Substitutions in a minibinder against a thioredoxin family protein

The starting design is a 65-residue minibinder that lays its third helix against a thioredoxin family protein from Gammaproteobacteria, with support from its second helix and the loop between them.

Target sequence: MQAMTIGFNSEYAEEAPSLEEIEGLKGPVLLEFGAPWCGHCQAARDAIEDTMKSNADMAHIKVFDGKGKRLGRQFGVKLWPTLILLQDGQEVKRIVRFTSKVEVRELLAYCSVLSKP

Starting design: HFYYRVKSPRLRKLLKYYYKKNKKYIPEKEFEKMANYIKDVDDDDYEYMAYYMRNYFDSPLFLLQ

Predicted complex (target, then binder):
Amino acid sequence: MQAMTIGFNSEYAEEAPSLEEIEGLKGPVLLEFGAPWCGHCQAARDAIEDTMKSNADMAHIKVFDGKGKRLGRQFGVKLWPTLILLQDGQEVKRIVRFTSKVEVRELLAYCSVLSKP
Amino acid sequence: HFYYRVKSPRLRKLLKYYYKKNKKYIPEKEFEKMANYIKDVDDDDYEYMAYYMRNYFDSPLFLLQ
């Protein structure tokens, strides 16, 4: 799937999955919107990367939210970065313009609690 | 000036606002690049392009200079 990695995703992709592709995903997925030149996104990068080291098997979709891009509109993204936790293709929770790994860790904890065997 | 190439009157006015607010800190070429980027965007996309501009010019990297 375009724009997706297993574990930390290092680049904002110009081409995003369709909403249908997103909705068909299984399990926990981290969906990120932003831009490479965005200062708030750059400030959040270390917190995301650090947290993903402890969640290295989680899929991470990282999408550039620029002119003509539709996926961010479909998720109502207004501020960068926006980090959305998906479970089985459905949004569970989001955070925006966060600065600490605590916020990212707490976001991902929703998945661990919800997906415990 | 570079703003008049922007077709949308609403986006032109918003770009002028960011220019006047930030021209001390942000090189004029950045505002011209934005004008070229949005020049053909019509008013139907105003709200999302307004968020794009806000995120672009609201960067702490510009404010630190």

Binder residues Tyr37, Val41 and Met49 gather around the target's Lys67, while the binder's Asp45 and Tyr48 meet target Arg73. Further along helix 3, binder Tyr51, Tyr52, Asn55 and Tyr56 cover the target loops bearing Trp37 and Lys78 to Trp80. Binder residues 58 to 61 reach target Gly39, His40 and Arg97.

Every structure here, like every gain, loss or tie, is a computed estimate and not a measurement. Each round makes a substitution in the best binder so far, called the baseline, and compares the two.

1. What is the likely effect of changing Tyr51 to Leu? A loss in binding is predicted. In the baseline, this helix 3 tyrosine rests against target Lys78, and a flat ring suits the long hydrocarbon stem of a lysine. Leucine may cover that stem less well, but the variant cannot be placed reliably on the target, so its contacts are unknown.

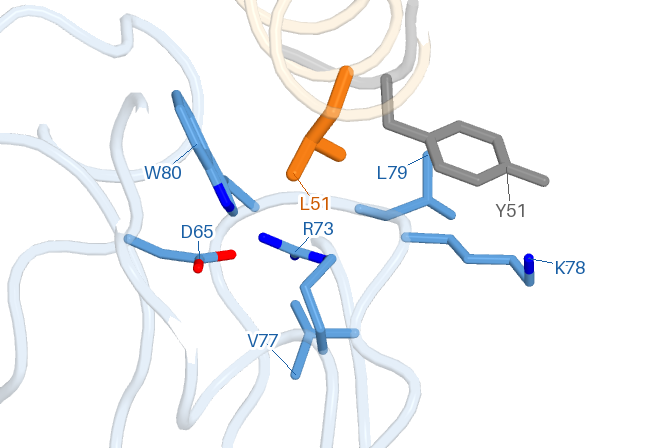
Binder Tyr51 to Leu near target Lys78, Leu79 and Trp80, with the old side chain in gray, the new one in orange and target residues in blue. In every panel, a dashed line is a polar contact in that particular model; the description keeps to bonds found in a majority of the models.

2. How does the Asp58 to Leu variant fare against the target, compared with the baseline? It is predicted to fare worse. Asp58, in helix 3, forms a salt bridge with target Arg97, and its backbone hydrogen-bonds to target His40. The variant's position is uncertain, but leucine has no charge to offer the arginine, which plausibly accounts for the loss.

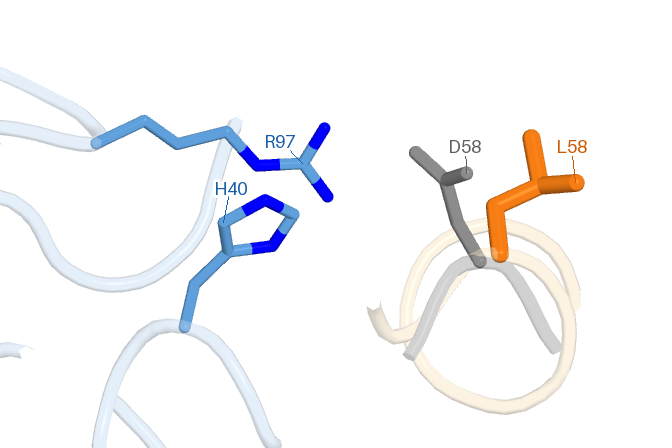
Binder Asp58 to Leu, with target His40 and Arg97.

3. How does Lys39 to Ile affect the favourability of binding? It goes down in the prediction. This helix 2 lysine has no lasting contact with the target, and the variant has no dependable bound arrangement, so contacts do not explain the result. An effect on the binder's own fold is one possibility.

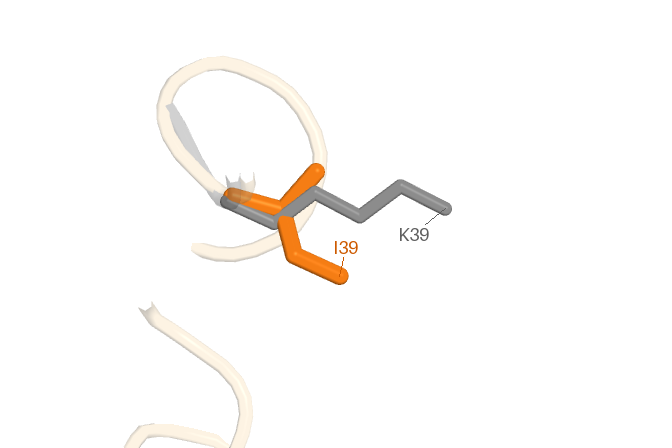
Binder Lys39 to Ile, laid onto the earlier design's pose, with no target residue near enough to draw.

4. Does Asn55 to Asp raise predicted binding? No, it lowers it. From helix 3, Asn55 hydrogen-bonds to target Arg97 and to the backbone of target Lys78 and Trp80, while nestling against Leu79 and Trp80. Its amide can both donate and accept hydrogen bonds, whereas the similarly shaped aspartate only accepts. The missing donor or the added charge may be responsible, though the variant's placement is too doubtful to tell.

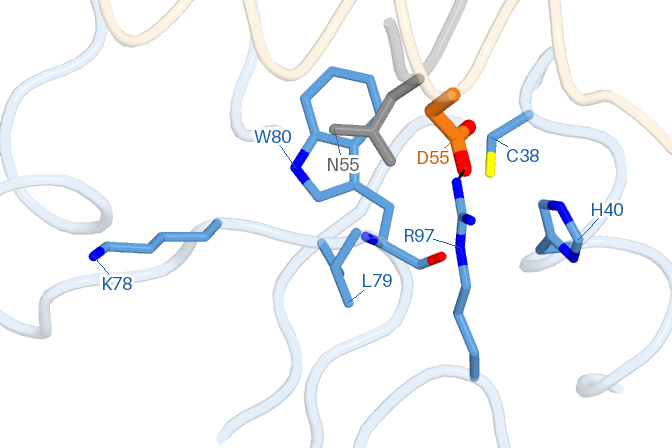
Binder Asn55 to Asp, with target Lys78, Leu79, Trp80 and Arg97.

5. Would Tyr52 to His hurt how the binder sticks to the target? Yes, it is predicted to hurt. Tyr52 projects from helix 3 onto target Trp37, Gly66 and Trp80, a largely aromatic patch. Histidine is smaller and more polar, so it probably suits the tryptophans less well. No trustworthy complex emerges for the variant.

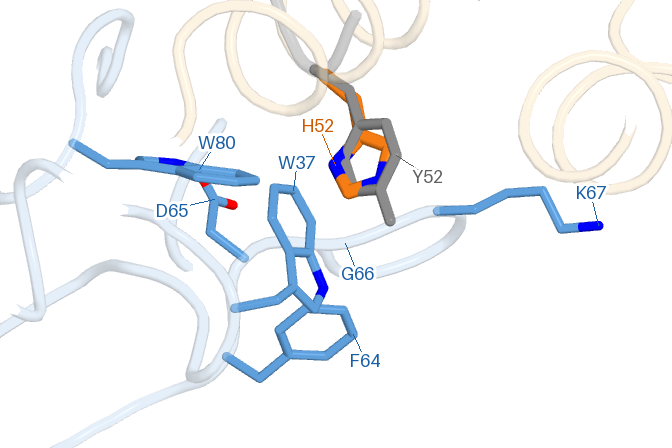
Binder Tyr52 to His, laid onto the earlier design's pose, with target Trp37, Phe64, Gly66 and Trp80.

6. What is Tyr52 to Phe likely to do? It is expected to weaken binding. Phenylalanine keeps the ring that meets target Trp37, Gly66 and Trp80 and drops only the hydroxyl, yet the variant finds no clear seat. Taken with the histidine result, this suggests that both the large ring and its polar tip matter, although the baseline shows no hydrogen bond from that hydroxyl to the target.

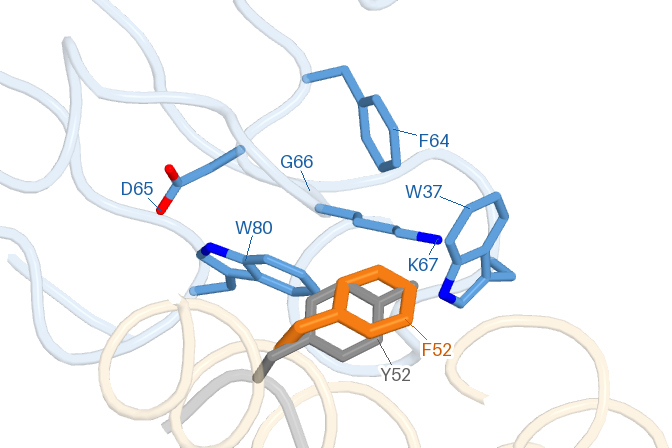
Binder Tyr52 to Phe, with target Trp37, Phe64, Gly66 and Trp80.

7. How does Tyr48 to Glu compare with the baseline? Its computed binding is worse. Tyr48, early in helix 3, lies along target Arg73 and hydrogen-bonds to its backbone. A glutamate could in principle pair with the arginine, but it gives up the ring's broad surface and adds charge near the binder's already acidic loop. Either could contribute, and the variant's contacts remain unresolved.

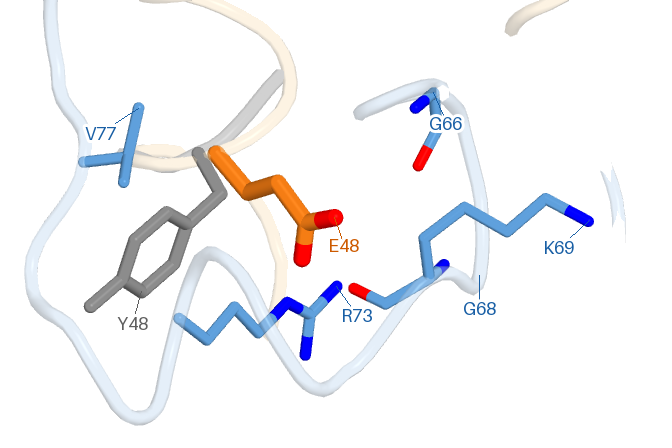
Binder Tyr48 to Glu, laid onto the earlier design's pose, with target Gly66, Gly68, Lys69 and Arg73.

8. What happens to the favourability of binding with Tyr37 to Leu? It is predicted to fall. Tyr37, in helix 2, presses against target Lys67, and each hydrogen-bonds to the other's backbone. A leucine side chain is shorter and cannot hydrogen-bond, which may loosen this hold. Where the variant would sit is unclear.

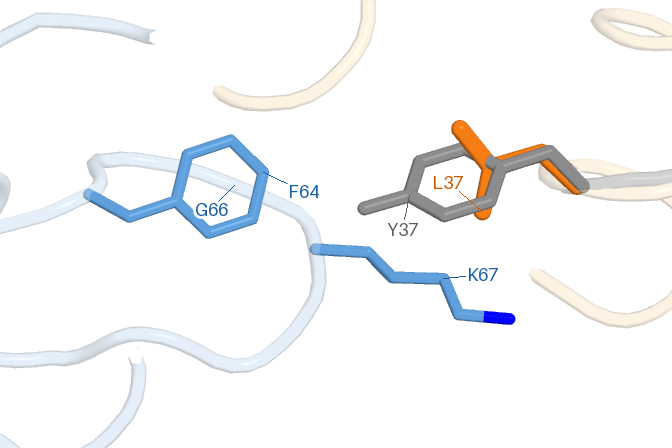
Binder Tyr37 to Leu, laid onto the earlier design's pose, with target Phe64, Gly66 and Lys67.

9. Does Asn55 to Ala increase binding? No, the prediction is a decrease. Alanine removes the amide that links helix 3 to target Lys78, Trp80 and Arg97, and the modelled complex is unreliable. Since aspartate also loses here, the site appears to favor a neutral side chain that can hydrogen-bond to exposed backbone.

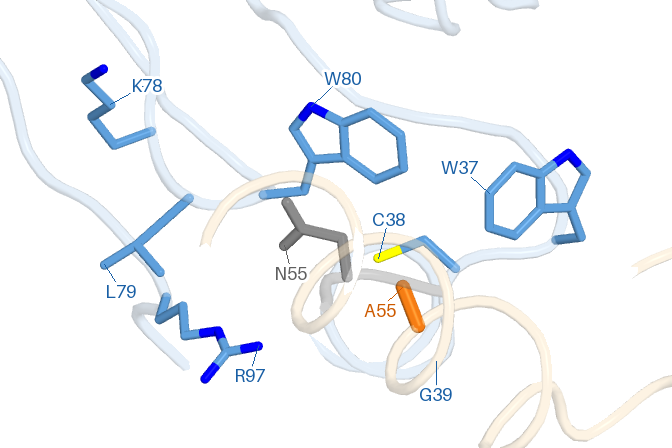
Binder Asn55 to Ala, with target Trp37, Lys78, Leu79, Trp80 and Arg97.

10. Would Tyr48 to Asp weaken the binder's hold? Yes, it is expected to. Aspartate is probably too short to reproduce the tyrosine's contact with the side chain and backbone of target Arg73, though no firm placement is available to check. Both acidic replacements lose at this position, and the starting design is still the baseline.

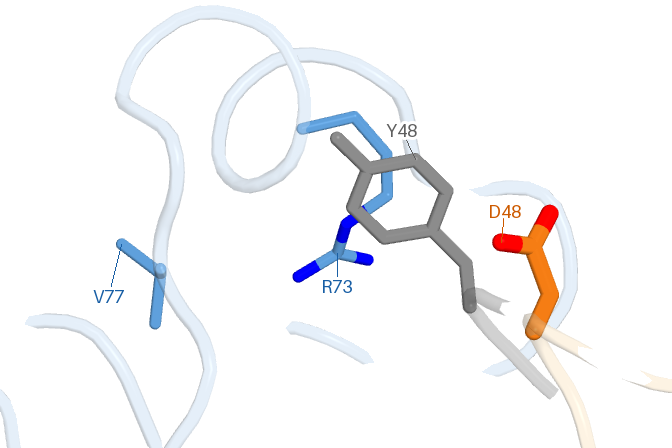
Binder Tyr48 to Asp, with target Arg73 and Val77.

11. What is the likely effect of Asp45 to Glu? A gain in binding is predicted. This loop residue forms a salt bridge with target Arg73 both before and after the substitution. Glutamate carries the same charge on a side chain one carbon longer, which may let the pair meet with less strain. Glu45 is carried forward in the new baseline.

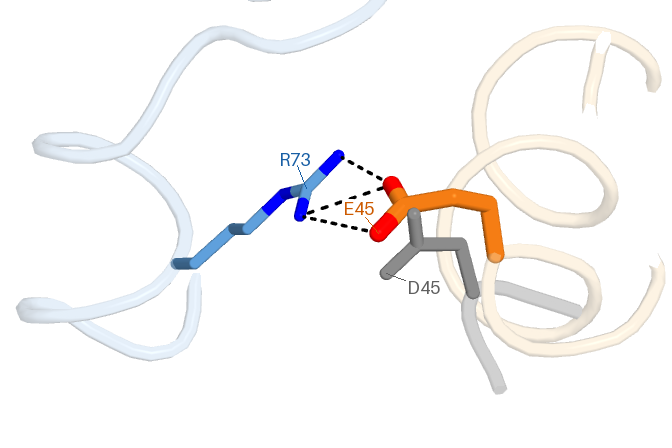
Binder Asp45 to Glu, with target Arg73.

12. How does the Pro60 to Leu variant fare beside the baseline? It is predicted to fare far better. Pro60, in helix 3, touches target Gly39 and His40, whereas leucine makes no persistent target contact. Its neighbours change too: binder Ser59 now leans on target Trp37 and hydrogen-bonds to its backbone, and binder Asp58 settles against target Arg97. Binder Asp58 loses its backbone bond to target His40, and binder Leu61 leaves target Gly39. Proline disrupts helical hydrogen bonding and leucine favors helices, so the gain may come from a better-formed end to helix 3. Leu60 joins Glu45 in the baseline.

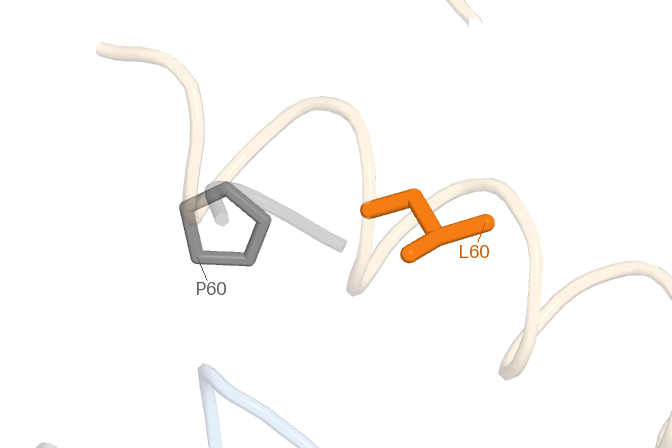
Binder Pro60 to Leu, with the old binder laid onto the new pose and no target residue near enough to draw.

13. How is the favourability of binding affected by returning Glu45 to Asp? It drops sharply in the prediction. The salt bridge to target Arg73 survives, and binder Tyr51 even gains contact with target Asp65 and Trp80, including a hydrogen bond to Asp65. Contacts alone therefore do not explain the drop. The result agrees with round 11 in favoring the longer acid, and Glu45 stays.

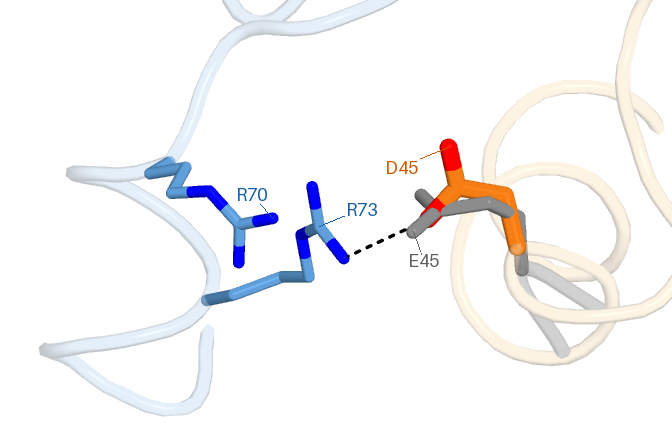
Binder Glu45 to Asp, with target Arg70 and Arg73.

14. Does Phe62 to Thr strengthen binding? No, it is predicted to weaken it greatly. In the current baseline, Phe62, near the end of helix 3, spreads across Gly39, His40 and Ala43 on a target helix. Threonine reaches only Gly39. Small residues such as glycine and alanine leave a shallow surface that a broad ring can cover, and losing that cover is the likely cost. Phe62 is kept.

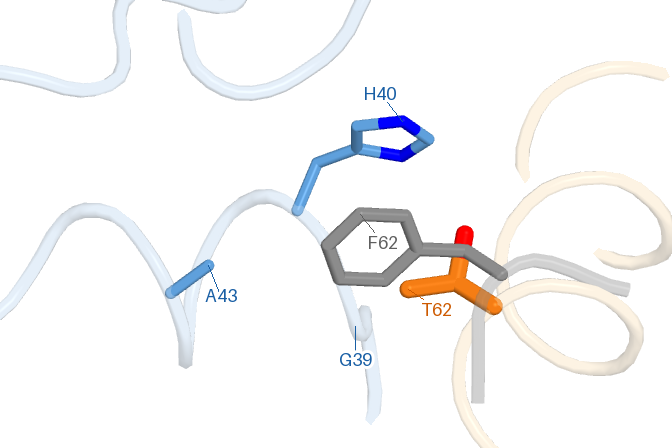
Binder Phe62 to Thr, with target Gly39, His40 and Ala43.

15. Would Tyr48 to Gln hurt the binder's grip? No, little real effect is expected. In this baseline, Tyr48 lies against target Arg73 without its earlier hydrogen bond. Glutamine keeps that contact and adds hydrogen bonds to the backbone of target Gly66, Gly68 and Lys69. These may just offset the lost ring and the cost of stripping water from an amide. The acids that lost here were tested in the starting design, so charge is only a tentative explanation for the difference. The baseline keeps Tyr48.

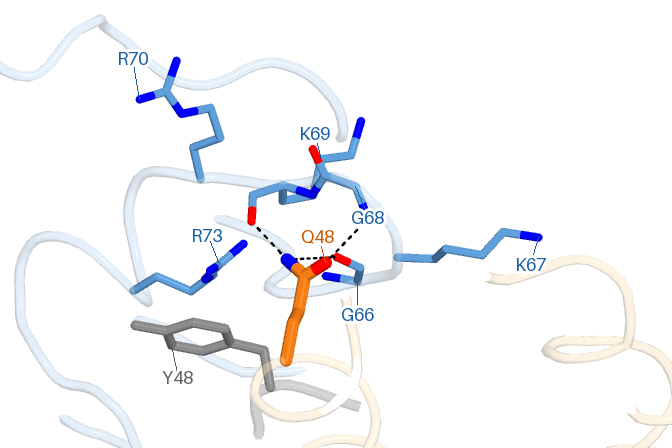
Binder Tyr48 to Gln, with target Gly66, Gly68, Lys69 and Arg73.

16. What is the probable effect of Arg54 to Phe? Modelled binding declines. Both side chains reach from helix 3 to target Leu79. With phenylalanine, binder Asp58 gains a hydrogen bond to target His40 but no longer fits snugly against target Arg97, and binder Ser59 stops leaning on target Trp37. Both lost contacts arose in round 12, so the rigid ring may nudge the helix out of that arrangement. Arg54 stays.

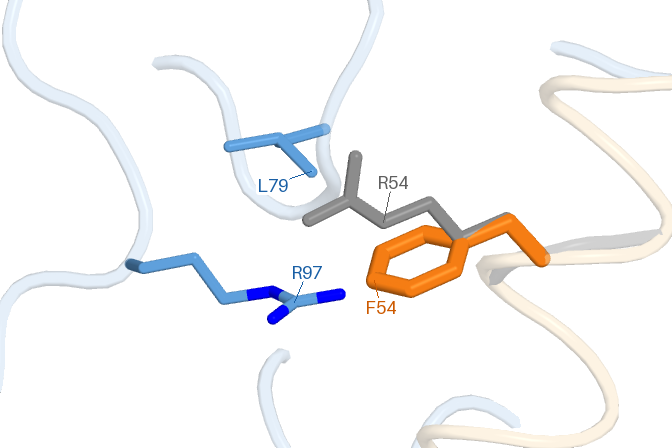
Binder Arg54 to Phe, with target Leu79 and Arg97.

The best design overall carries Asp45 to Glu and Pro60 to Leu. It is predicted to bind far better than the start, and its interface is modelled with confidence.

Final design: HFYYRVKSPRLRKLLKYYYKKNKKYIPEKEFEKMANYIKDVDDDEYEYMAYYMRNYFDSLLFLLQ

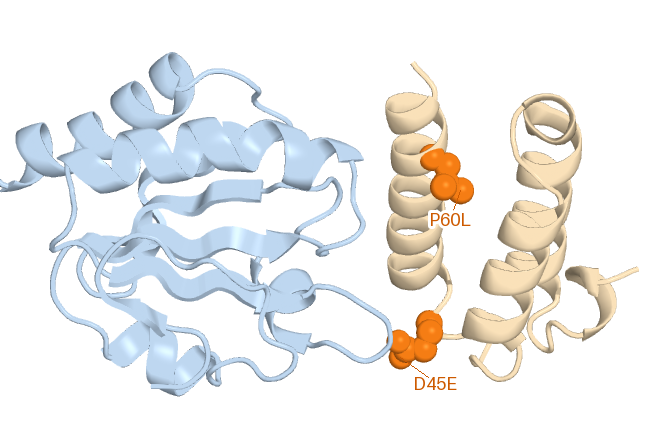
The whole final complex, with the target in pale blue, the binder in pale orange and the substituted binder side chains Glu45 and Leu60 as orange spheres.

For this target, the predictions favor a helix that combines aromatic cover with well-placed polar groups. Binder Tyr52 covers the target patch of Trp37, Phe64, Gly66 and Trp80, and binder Phe62 covers target Gly39, His40 and Ala43. Tyrosines at binder positions 37 and 51 suit target Lys67 and Lys78, respectively. Binder position 55 calls for asparagine's neutral amide, facing the backbone of target Lys78 and Trp80. Target Arg73 and Arg97 are best met by acids, with the longer glutamate at binder position 45 and aspartate at 58.

Within the binder, the predictions favor leucine over proline at 60, probably for the sake of the helix, and accept tyrosine or glutamine at 48. They argue against acids at 48 or 55, leucine at 37, 51 or 58, phenylalanine at 54, and trimming the side chains at 52, 55 or 62. They also disfavor isoleucine at 39, so even a position with no lasting target contact cannot be assumed free to change.